# Reading a nanobody interface on a polyhydroxyalkanoic acid system protein

The starting design is a nanobody that sits against its target, a polyhydroxyalkanoic acid system protein from Gammaproteobacteria, mainly through CDR2. Every structure and outcome here is a computed prediction, and nothing has been measured in the lab.

Target sequence: MFLATINIQRSHQLPLDEIKQKAEQLAQNLTQRIGGRYRWQGDTVHYTYTGVKARIDCGESDILIDINLSFLASVFRGTIEEEVRETLDKHLT

Starting nanobody: QVQLVESGGGLVQAGGSLRLSCAASGSISSDALAGWYRQAPGKQRELVAAILAVGFTYYADSVKGRFTLSRDNAKNTVYLQMNSLKPEDTAVYYCNVDEGVDYWGQGTQVTVSS

Computed backbone of the complex, before any changes:
């Protein structure tokens, strides 16, 4: 059961292949900082860790990030959101 | 299978300190969520402190600044250092480790006398 969510949308003007590389870098950063694993499904990355699930949808002009947190993990919502936004700012600018 | 054994509880006067230990009898993933809960008689179990990963630690407002959670992966042990104890900290303290399957200890009694 998910008790908290993080939803981030960012515009971009990168080719799809480049935004997918950035999405993978985000997933790798989450894995290195928190743990877990990720996999691709089409243009979407699915990240999974105990109590944390994330979906990164790569579009032609945007990137959508949805993170779902279990009750225990939800106490870290603000910290996880800040980490993701900082990573996005670093790689999309 | 992992078994968790809490130790370090007991009777202490207000203002005193205790260090709780939670030792695991099996291998625990470094990715596991770990935490301490407490339950006073007639009350619901509440989360006291939790760690998601290095640098991702939570404390309940009622214990913030007084309690410190730490983890020693080499010893498969999680600690709760409890300082400046108050009578309202009296409870059974439970260690919890979540790595997809929840593991719970049997609990250790902490009693703080005024």
């Amino acid at each position: 059961m998910f008790l908290a969510t993080i939803n981030i949308q960012r515009s971009h003007q990168l080719p799809l292949d480049e935004i997918k590389q950035k999405a993978e870098q985000l997933a790798q950063n989450l894995t290195q900082r928190i743990g877990g694993r990720y996999r691709w499904q089409g243009d979407t990355v699915h990240y999974t860790y105990t109590g944390v699930k994330a979906r990164i949808d790569c579009g032609e002009s945007d990137i959508l990030i949805d993170i779902n947190l279990s009750f225990l993990a939800s106490v870290f919502r603000g910290t996880i959101e800040e980490e993701v936004r900082e990573t996005l700012d670093k790689h999309l600018t | 299978q992992v078994q968790l054994v809490e130790s370090g509880g007991g009777l202490v006067q207000a203002g005193g300190s205790l260090r709780l230990s939670c030792a695991a009898s099996g291998s625990i993933s470094s990715d596991a969520l770990a935490g301490w809960y407490r339950q006073a008689p007639g009350k619901q179990r509440e989360l006291v402190a939790a760690i998601l990963a290095v640098g991702f630690t939570y404390y309940a407002d009622s214990v913030k600044g007084r309690f410190t959670l730490s983890r020693d992966n080499a010893k498969n042990t999680v600690y709760l250092q409890m300082n400046s104890l108050k009578p309202e900290d009296t409870a059974v303290y439970y260690c919890n480790v979540d790595e997809g399957v929840d593991y719970w200890g049997q609990g250790t009694q902490v009693t703080v006398s005024s």

Residues are numbered sequentially along each chain, without an antibody numbering scheme.

In CDR2, the binder's Leu52 lies against the target's Ile34, Tyr49 and Phe76, and its backbone hydrogen-bonds to Tyr49. The binder's Ala53 meets Ile34, Phe56 spreads across the target's Arg33, Ile34, Phe76 and Thr79, and Tyr58 covers Val75 and Phe76. The target's Leu72 is surrounded by the binder's Leu33, Leu47 and Ala50, while Asp31 in CDR1 leans on the target's Tyr49 and hydrogen-bonds to it through the backbone.

A script chooses the mutations, all in the binder. Each mutant is built from the best design so far and compared with it.

## CDR1 and CDR2 around the target's Tyr49 and Leu72

The first mutant is Leu52Phe + Glu99Ser, and predicted binding is reduced. Leu52 normally sits where the target's helices meet the strand carrying Tyr49, whereas Glu99 in CDR3 only grazes the target's Thr50. The mutant cannot be placed on the target with confidence, so there are no new contacts to read, and this pair alone cannot show which mutation matters.

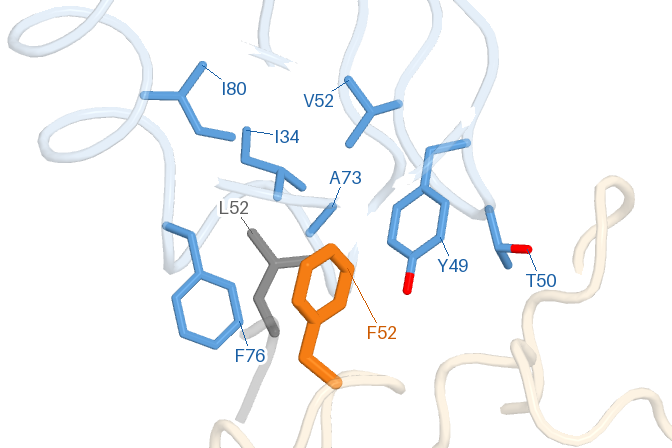
Leu52Phe near the target's Ile34, Tyr49 and Phe76, with the old side chain in gray, the new one in orange and target residues in blue. Throughout, dashed lines are the polar contacts of just the one model drawn; the discussion ignores those that don't recur across predictions.

Leu33Phe + Gly100Tyr comes out behind in the prediction. Both mutations add an aromatic ring, one where CDR1 meets the target's Leu72 and one where CDR3 skims the target's Thr50. No reliable binding arrangement emerges. Crowding is plausible at either site, as is the loss of glycine's flexibility.

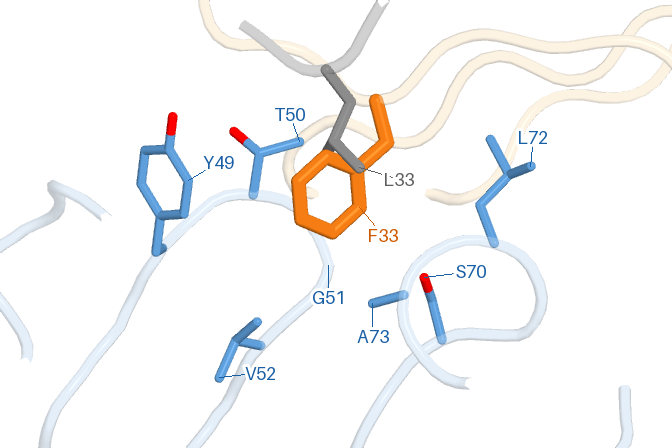
Leu33Phe beside the target's Tyr49, Thr50 and Leu72.

With Leu52Asn + Val54Ile, predicted affinity is lower, and the nanobody's placement is uncertain. Asparagine is close to leucine in size, but its polar amide seems a poor partner for the target's Ile34 and Phe76. Val54 has only a marginal contact with the target's Arg33, which makes position 52 the likelier cause.

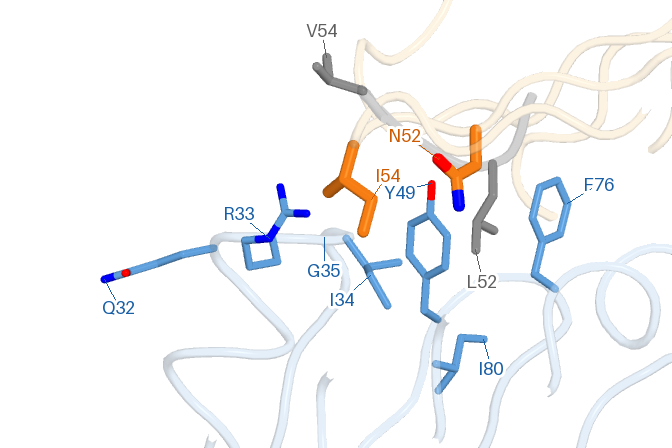
Leu52Asn + Val54Ile laid onto the earlier design's pose, near the target's Arg33, Ile34, Tyr49 and Phe76.

Leu52Phe on its own is inferior by the score. This substitution is therefore enough to unsettle the modelled complex without Glu99Ser. Since phenylalanine is hydrophobic too, the trouble is probably shape: a broad, rigid ring may not fit where leucine nestles among the target's Ile34, Tyr49 and Phe76.

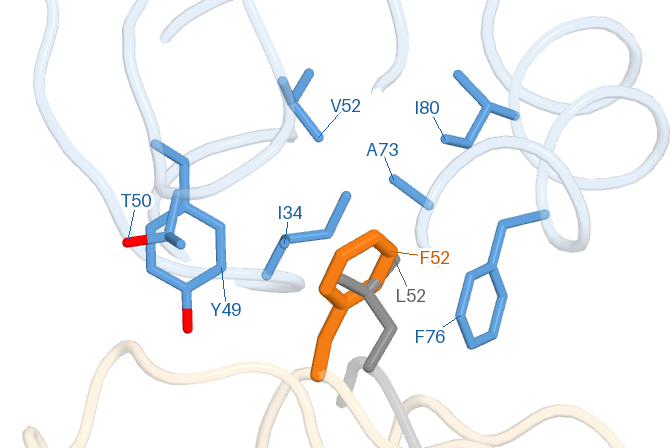
The single mutation Leu52Phe among the target's Ile34, Tyr49, Phe76 and Ile80.

Asp31Tyr + Leu52Ile leaves predicted binding essentially unchanged. Isoleucine keeps the contacts with the target's Ile34 and Phe76 but gives up those with Tyr49, and the new Tyr31 finds no consistent partner. The contacts do not explain why these losses cost so little, though isoleucine does preserve leucine's size and aliphatic character. The starting design stays in place.

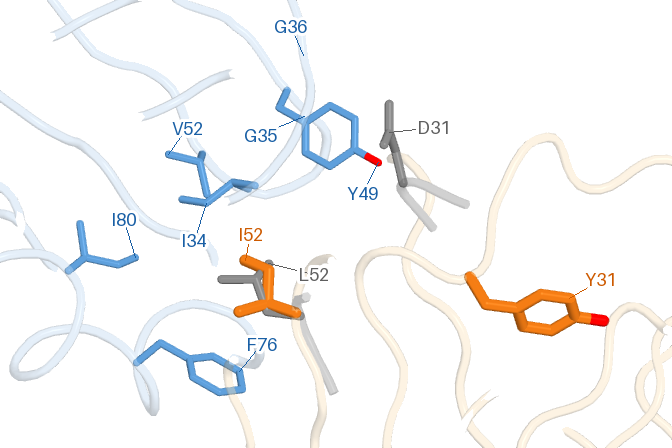
Asp31Tyr + Leu52Ile, shown with the target's Ile34, Tyr49 and Phe76.

For Leu33Lys + Gly100Leu, predicted binding is reduced, with no dependable model of the complex. Lysine brings a charge to a position that faces the target's hydrophobic Leu72, which could be costly. Gly100 is replaced at the same time, however, so the two effects cannot be separated.

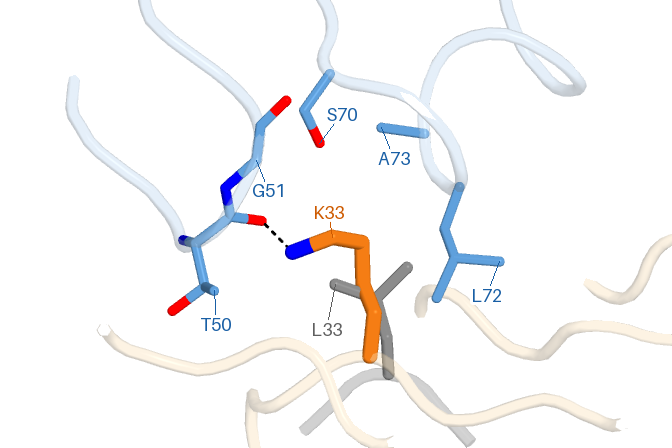
Leu33Lys near the target's Thr50, Leu72 and Ala73.

## CDR2 along the target's helices

Phe56Gln comes out about level in the prediction. Of the target residues that phenylalanine covers (Arg33, Ile34, Phe76 and Thr79), glutamine retains only Phe76. Other binder residues may compensate: Val54 now reaches the target's Ile34, and the backbones of Asp31 and Ala53 hydrogen-bond to the target's Thr50 and Tyr49, respectively. The ring at position 56 looks dispensable, but the mutation is not kept.

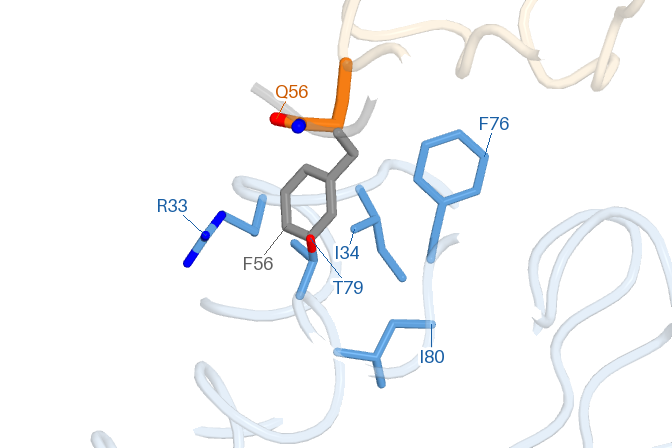
Phe56Gln beside the target's Arg33, Ile34, Phe76 and Thr79.

Predicted affinity is lower for Leu52Val, whose position on the target cannot be established. Valine is aliphatic but one carbon smaller, and may be too short to fill the space between the target's Ile34 and Phe76. Taken together, the substitutions at position 52 suggest a need for a nonpolar side chain of about leucine's size.

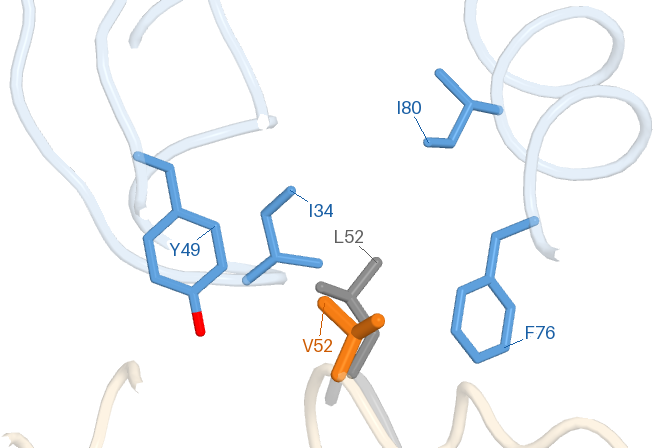
Leu52Val among the target's Ile34, Tyr49, Phe76 and Ile80.

With Thr57Tyr, predicted binding is improved. Both threonine and tyrosine merely brush the target's Phe76, so direct contacts do not account for the gain. An effect on the shape of CDR2 is possible. This mutant becomes the best design so far, and Tyr57 is carried forward.

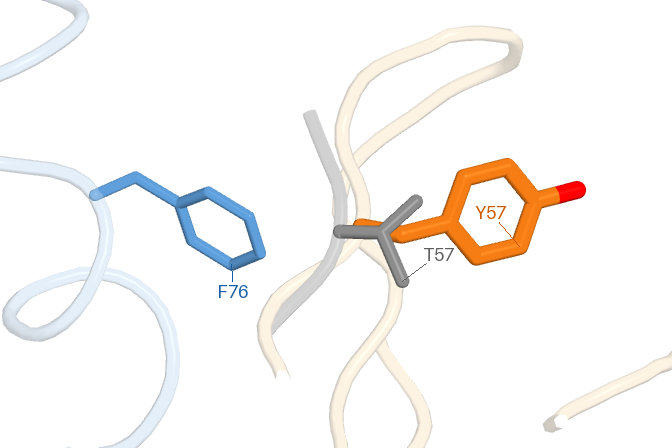
Thr57Tyr with the target's Phe76.

Phe56Ile + Tyr58Lys is superior by the score. Ile56 keeps only the contact with the target's Phe76, while Lys58 lies along Val75 and Phe76 as tyrosine did, presumably using the hydrocarbon part of its side chain. Elsewhere, the binder's Leu33 reaches the target's Tyr49, Asp98 meets Leu72 and Trp104 meets Phe71, although the binder's Leu47 leaves Leu72.

Removing two rings may let the nanobody settle differently and engage CDR3. Neither mutation can be credited alone, and both join Tyr57 in the best design so far.

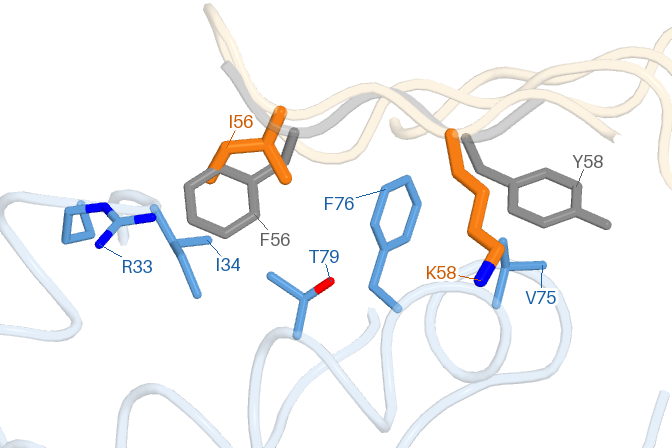
Phe56Ile + Tyr58Lys against the target's Arg33, Ile34, Val75 and Phe76.

## The surfaces around the target's Phe71, Leu72 and Phe76

Ala50Tyr + Asp102Tyr falls far behind in the prediction, and no trustworthy complex is found. Before the change, the binder's Ala50 touches the target's Phe76, and Asp102 in CDR3 rests against the target's Met1. A spot where a methyl group already reaches the target may have no room for a ring.

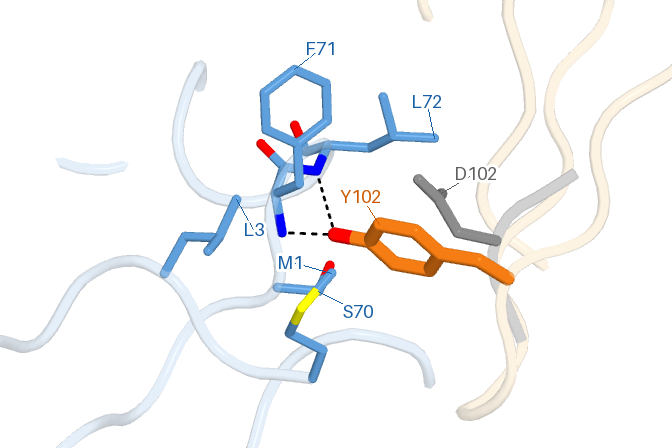
Asp102Tyr near the target's Met1, Leu3 and Phe71.

Predicted affinity is also much lower for Ala50Trp + Asp102Ser, again without a settled placement. Position 102 now receives a small residue while position 50 gets another large one, which fits the idea of crowding against the target's Phe76. Both mutants also remove Asp102, though, so its loss remains an alternative explanation.

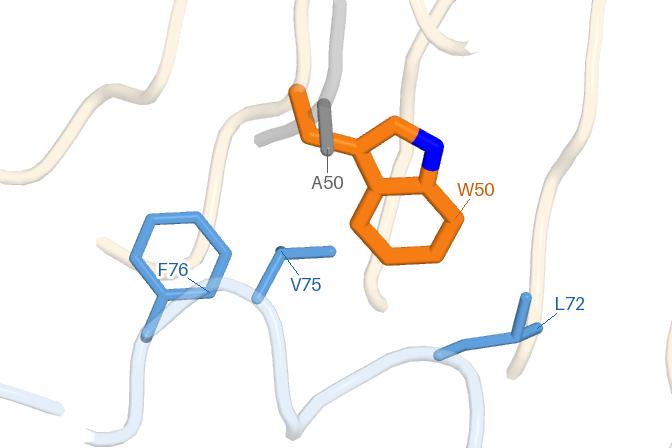
Ala50Trp beside the target's Leu72, Val75 and Phe76.

Tyr57Asp + Asn96Tyr reduces predicted binding. Tyr96 makes fuller contact with the target's Phe71 and Leu72 than asparagine does, and the binder's Ala50 gains Leu72. However, the binder's Leu52 loses its side-chain contact with the target's Tyr49, and Asp98 loses Leu72. Asp57 stays at the fringe of the target's Phe76, but it replaces a tyrosine that helped earlier, so the drop need not come from Tyr96.

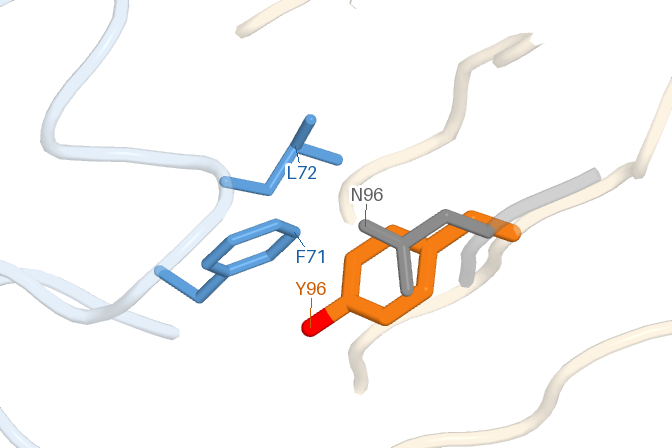
Asn96Tyr against the target's Phe71 and Leu72.

Leu33Thr + Ile56Leu is inferior by the score. In the best design so far, the binder's Leu33 spans the target's Tyr49, Thr50, Leu72 and Ala73, whereas the shorter threonine reaches only Leu72. Leu56 trades the target's Phe76 for Arg33, and the binder's Leu52 and Asp98 lose the target's Ile80 and Leu72, respectively. Thinner hydrophobic contact is a reasonable explanation, and either mutation could contribute.

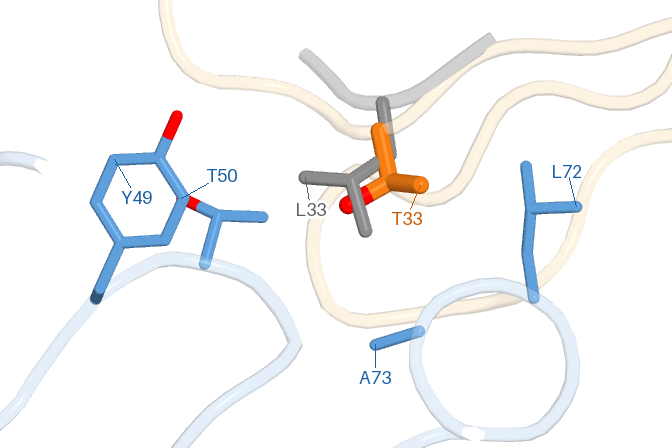
Leu33Thr near the target's Tyr49, Thr50, Leu72 and Ala73.

Leu33Gln + Gly100Asn comes out behind in the prediction. Gln33 keeps the target's Leu72 and hydrogen-bonds to the backbone of Thr50, but lacks leucine's broader nonpolar contact. Asn100 just brushes the target's Met1. The binder's Lys58 and Asp98 gain hydrogen bonds to the target backbone at Val75 and Phe71, and Leu52 swaps its side-chain contact with the target's Tyr49 for Ala73. Added hydrogen bonds apparently do not make up for losing the leucine, the glycine or both.

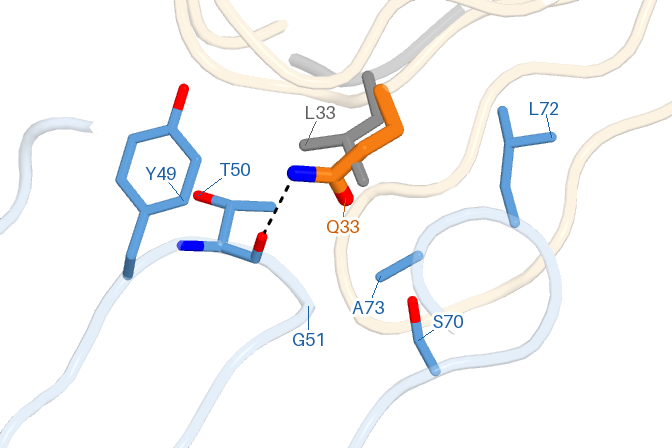
Leu33Gln beside the target's Thr50, Leu72 and Ala73.

## Position 53 and the start of CDR3

With Ala53Ser + Asn96Pro, predicted binding is greatly improved. Serine touches the target's Ile34 as alanine does. Proline turns a glancing contact with the target's Phe71 and Leu72 into a close one. In CDR1, Ser29 gains a hydrogen bond to the target's Thr50, and Asp31 bonds to both its side chain and its backbone. The binder's Leu33 loses the target's Tyr49, and the framework's Tyr37 loses Leu72.

Proline offers a compact nonpolar surface and may stiffen the base of CDR3. Tyr96 reached the same target residues in a mutant that fared worse, so that contact does not guarantee a gain, and serine's share is unknown. Both mutations enter the best design so far.

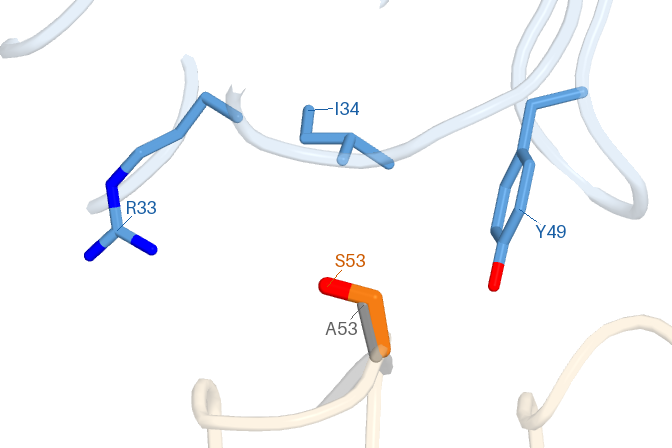
Ala53Ser near the target's Arg33, Ile34 and Tyr49.

For Ser53Phe + Asp98Glu, predicted affinity is much lower. Phe53 extends beyond the target's Ile34 to Tyr49 and Val52. Glu98 keeps aspartate's hydrogen bonds to the target's Ser70 and the backbone of Phe71, and still touches Leu72, but loses the bond to Leu72's backbone.

The hydrogen bonds from the binder's Ser29 and Asp31 to the target's Thr50 also disappear. In exchange, Asp31 bonds to the target's Tyr49, Tyr37 regains Leu72 and the binder's Leu52 reaches Ala73. The larger side chains may shift the nanobody enough to disrupt its polar contacts.

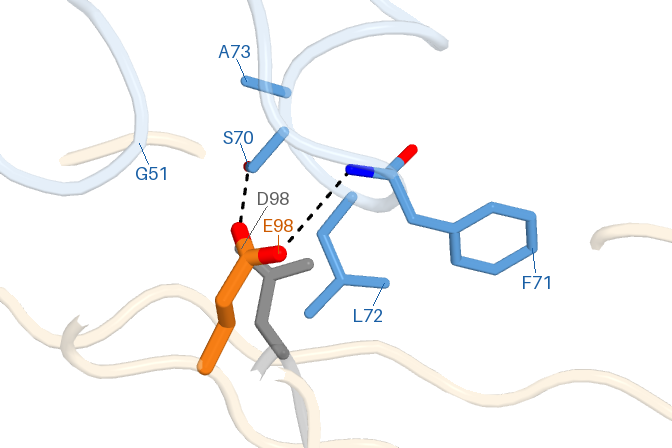
Asp98Glu beside the target's Ser70, Phe71 and Leu72.

## The whole interface

The best design overall carries Ala53Ser + Phe56Ile + Thr57Tyr + Tyr58Lys + Asn96Pro. It comes out far ahead of the start in the prediction, and its interface is modelled with confidence.

Final nanobody: QVQLVESGGGLVQAGGSLRLSCAASGSISSDALAGWYRQAPGKQRELVAAILSVGIYKYADSVKGRFTLSRDNAKNTVYLQMNSLKPEDTAVYYCPVDEGVDYWGQGTQVTVSS

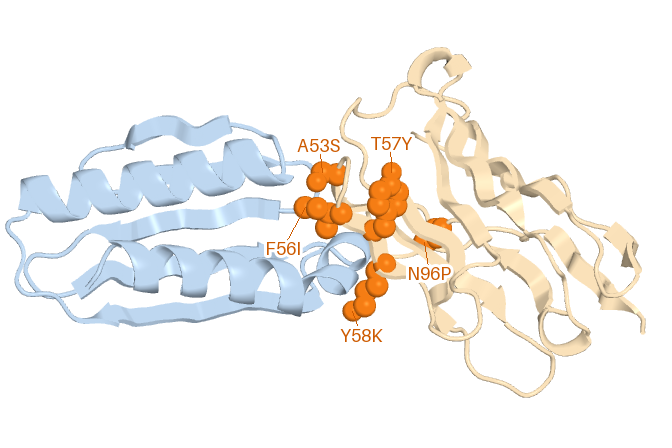
The final complex, with the target in pale blue, the binder in pale orange and side chains that differ from the start as orange spheres.

## What this target wants from a binder

The predictions favor compact nonpolar side chains at the center of the interface. The clearest case is the binder's Leu52, against the target's Ile34, Tyr49, Phe76 and Ile80. Isoleucine is tolerated there in one paired mutant, while phenylalanine and valine are disfavored, as probably is asparagine. Leucine also appears to suit position 33, facing the target's Thr50, Leu72 and Ala73, though every replacement comes with a second mutation.

Around this center, the favored binder has small residues at 50 and 53, Ile56 and Lys58 along the target's Phe76, and Tyr57, whose benefit the contacts leave unexplained. Pro96 meets the target's Phe71 and Leu72, with Tyr37, Tyr103 and Trp104 also surrounding Phe71. Short polar side chains supply hydrogen bonds: Ser29 and Asp31 to the target's Thr50, and Asp98 to the target's Ser70 and the adjoining backbone.

The predictions argue against a ring at binder position 52 and, on evidence from paired mutations, against rings at 33, 50 or 53, polar residues at 33 and a longer side chain at 98. They favor preserving the hydrophobic fit and the hydrogen bonds around it over simply adding bulk.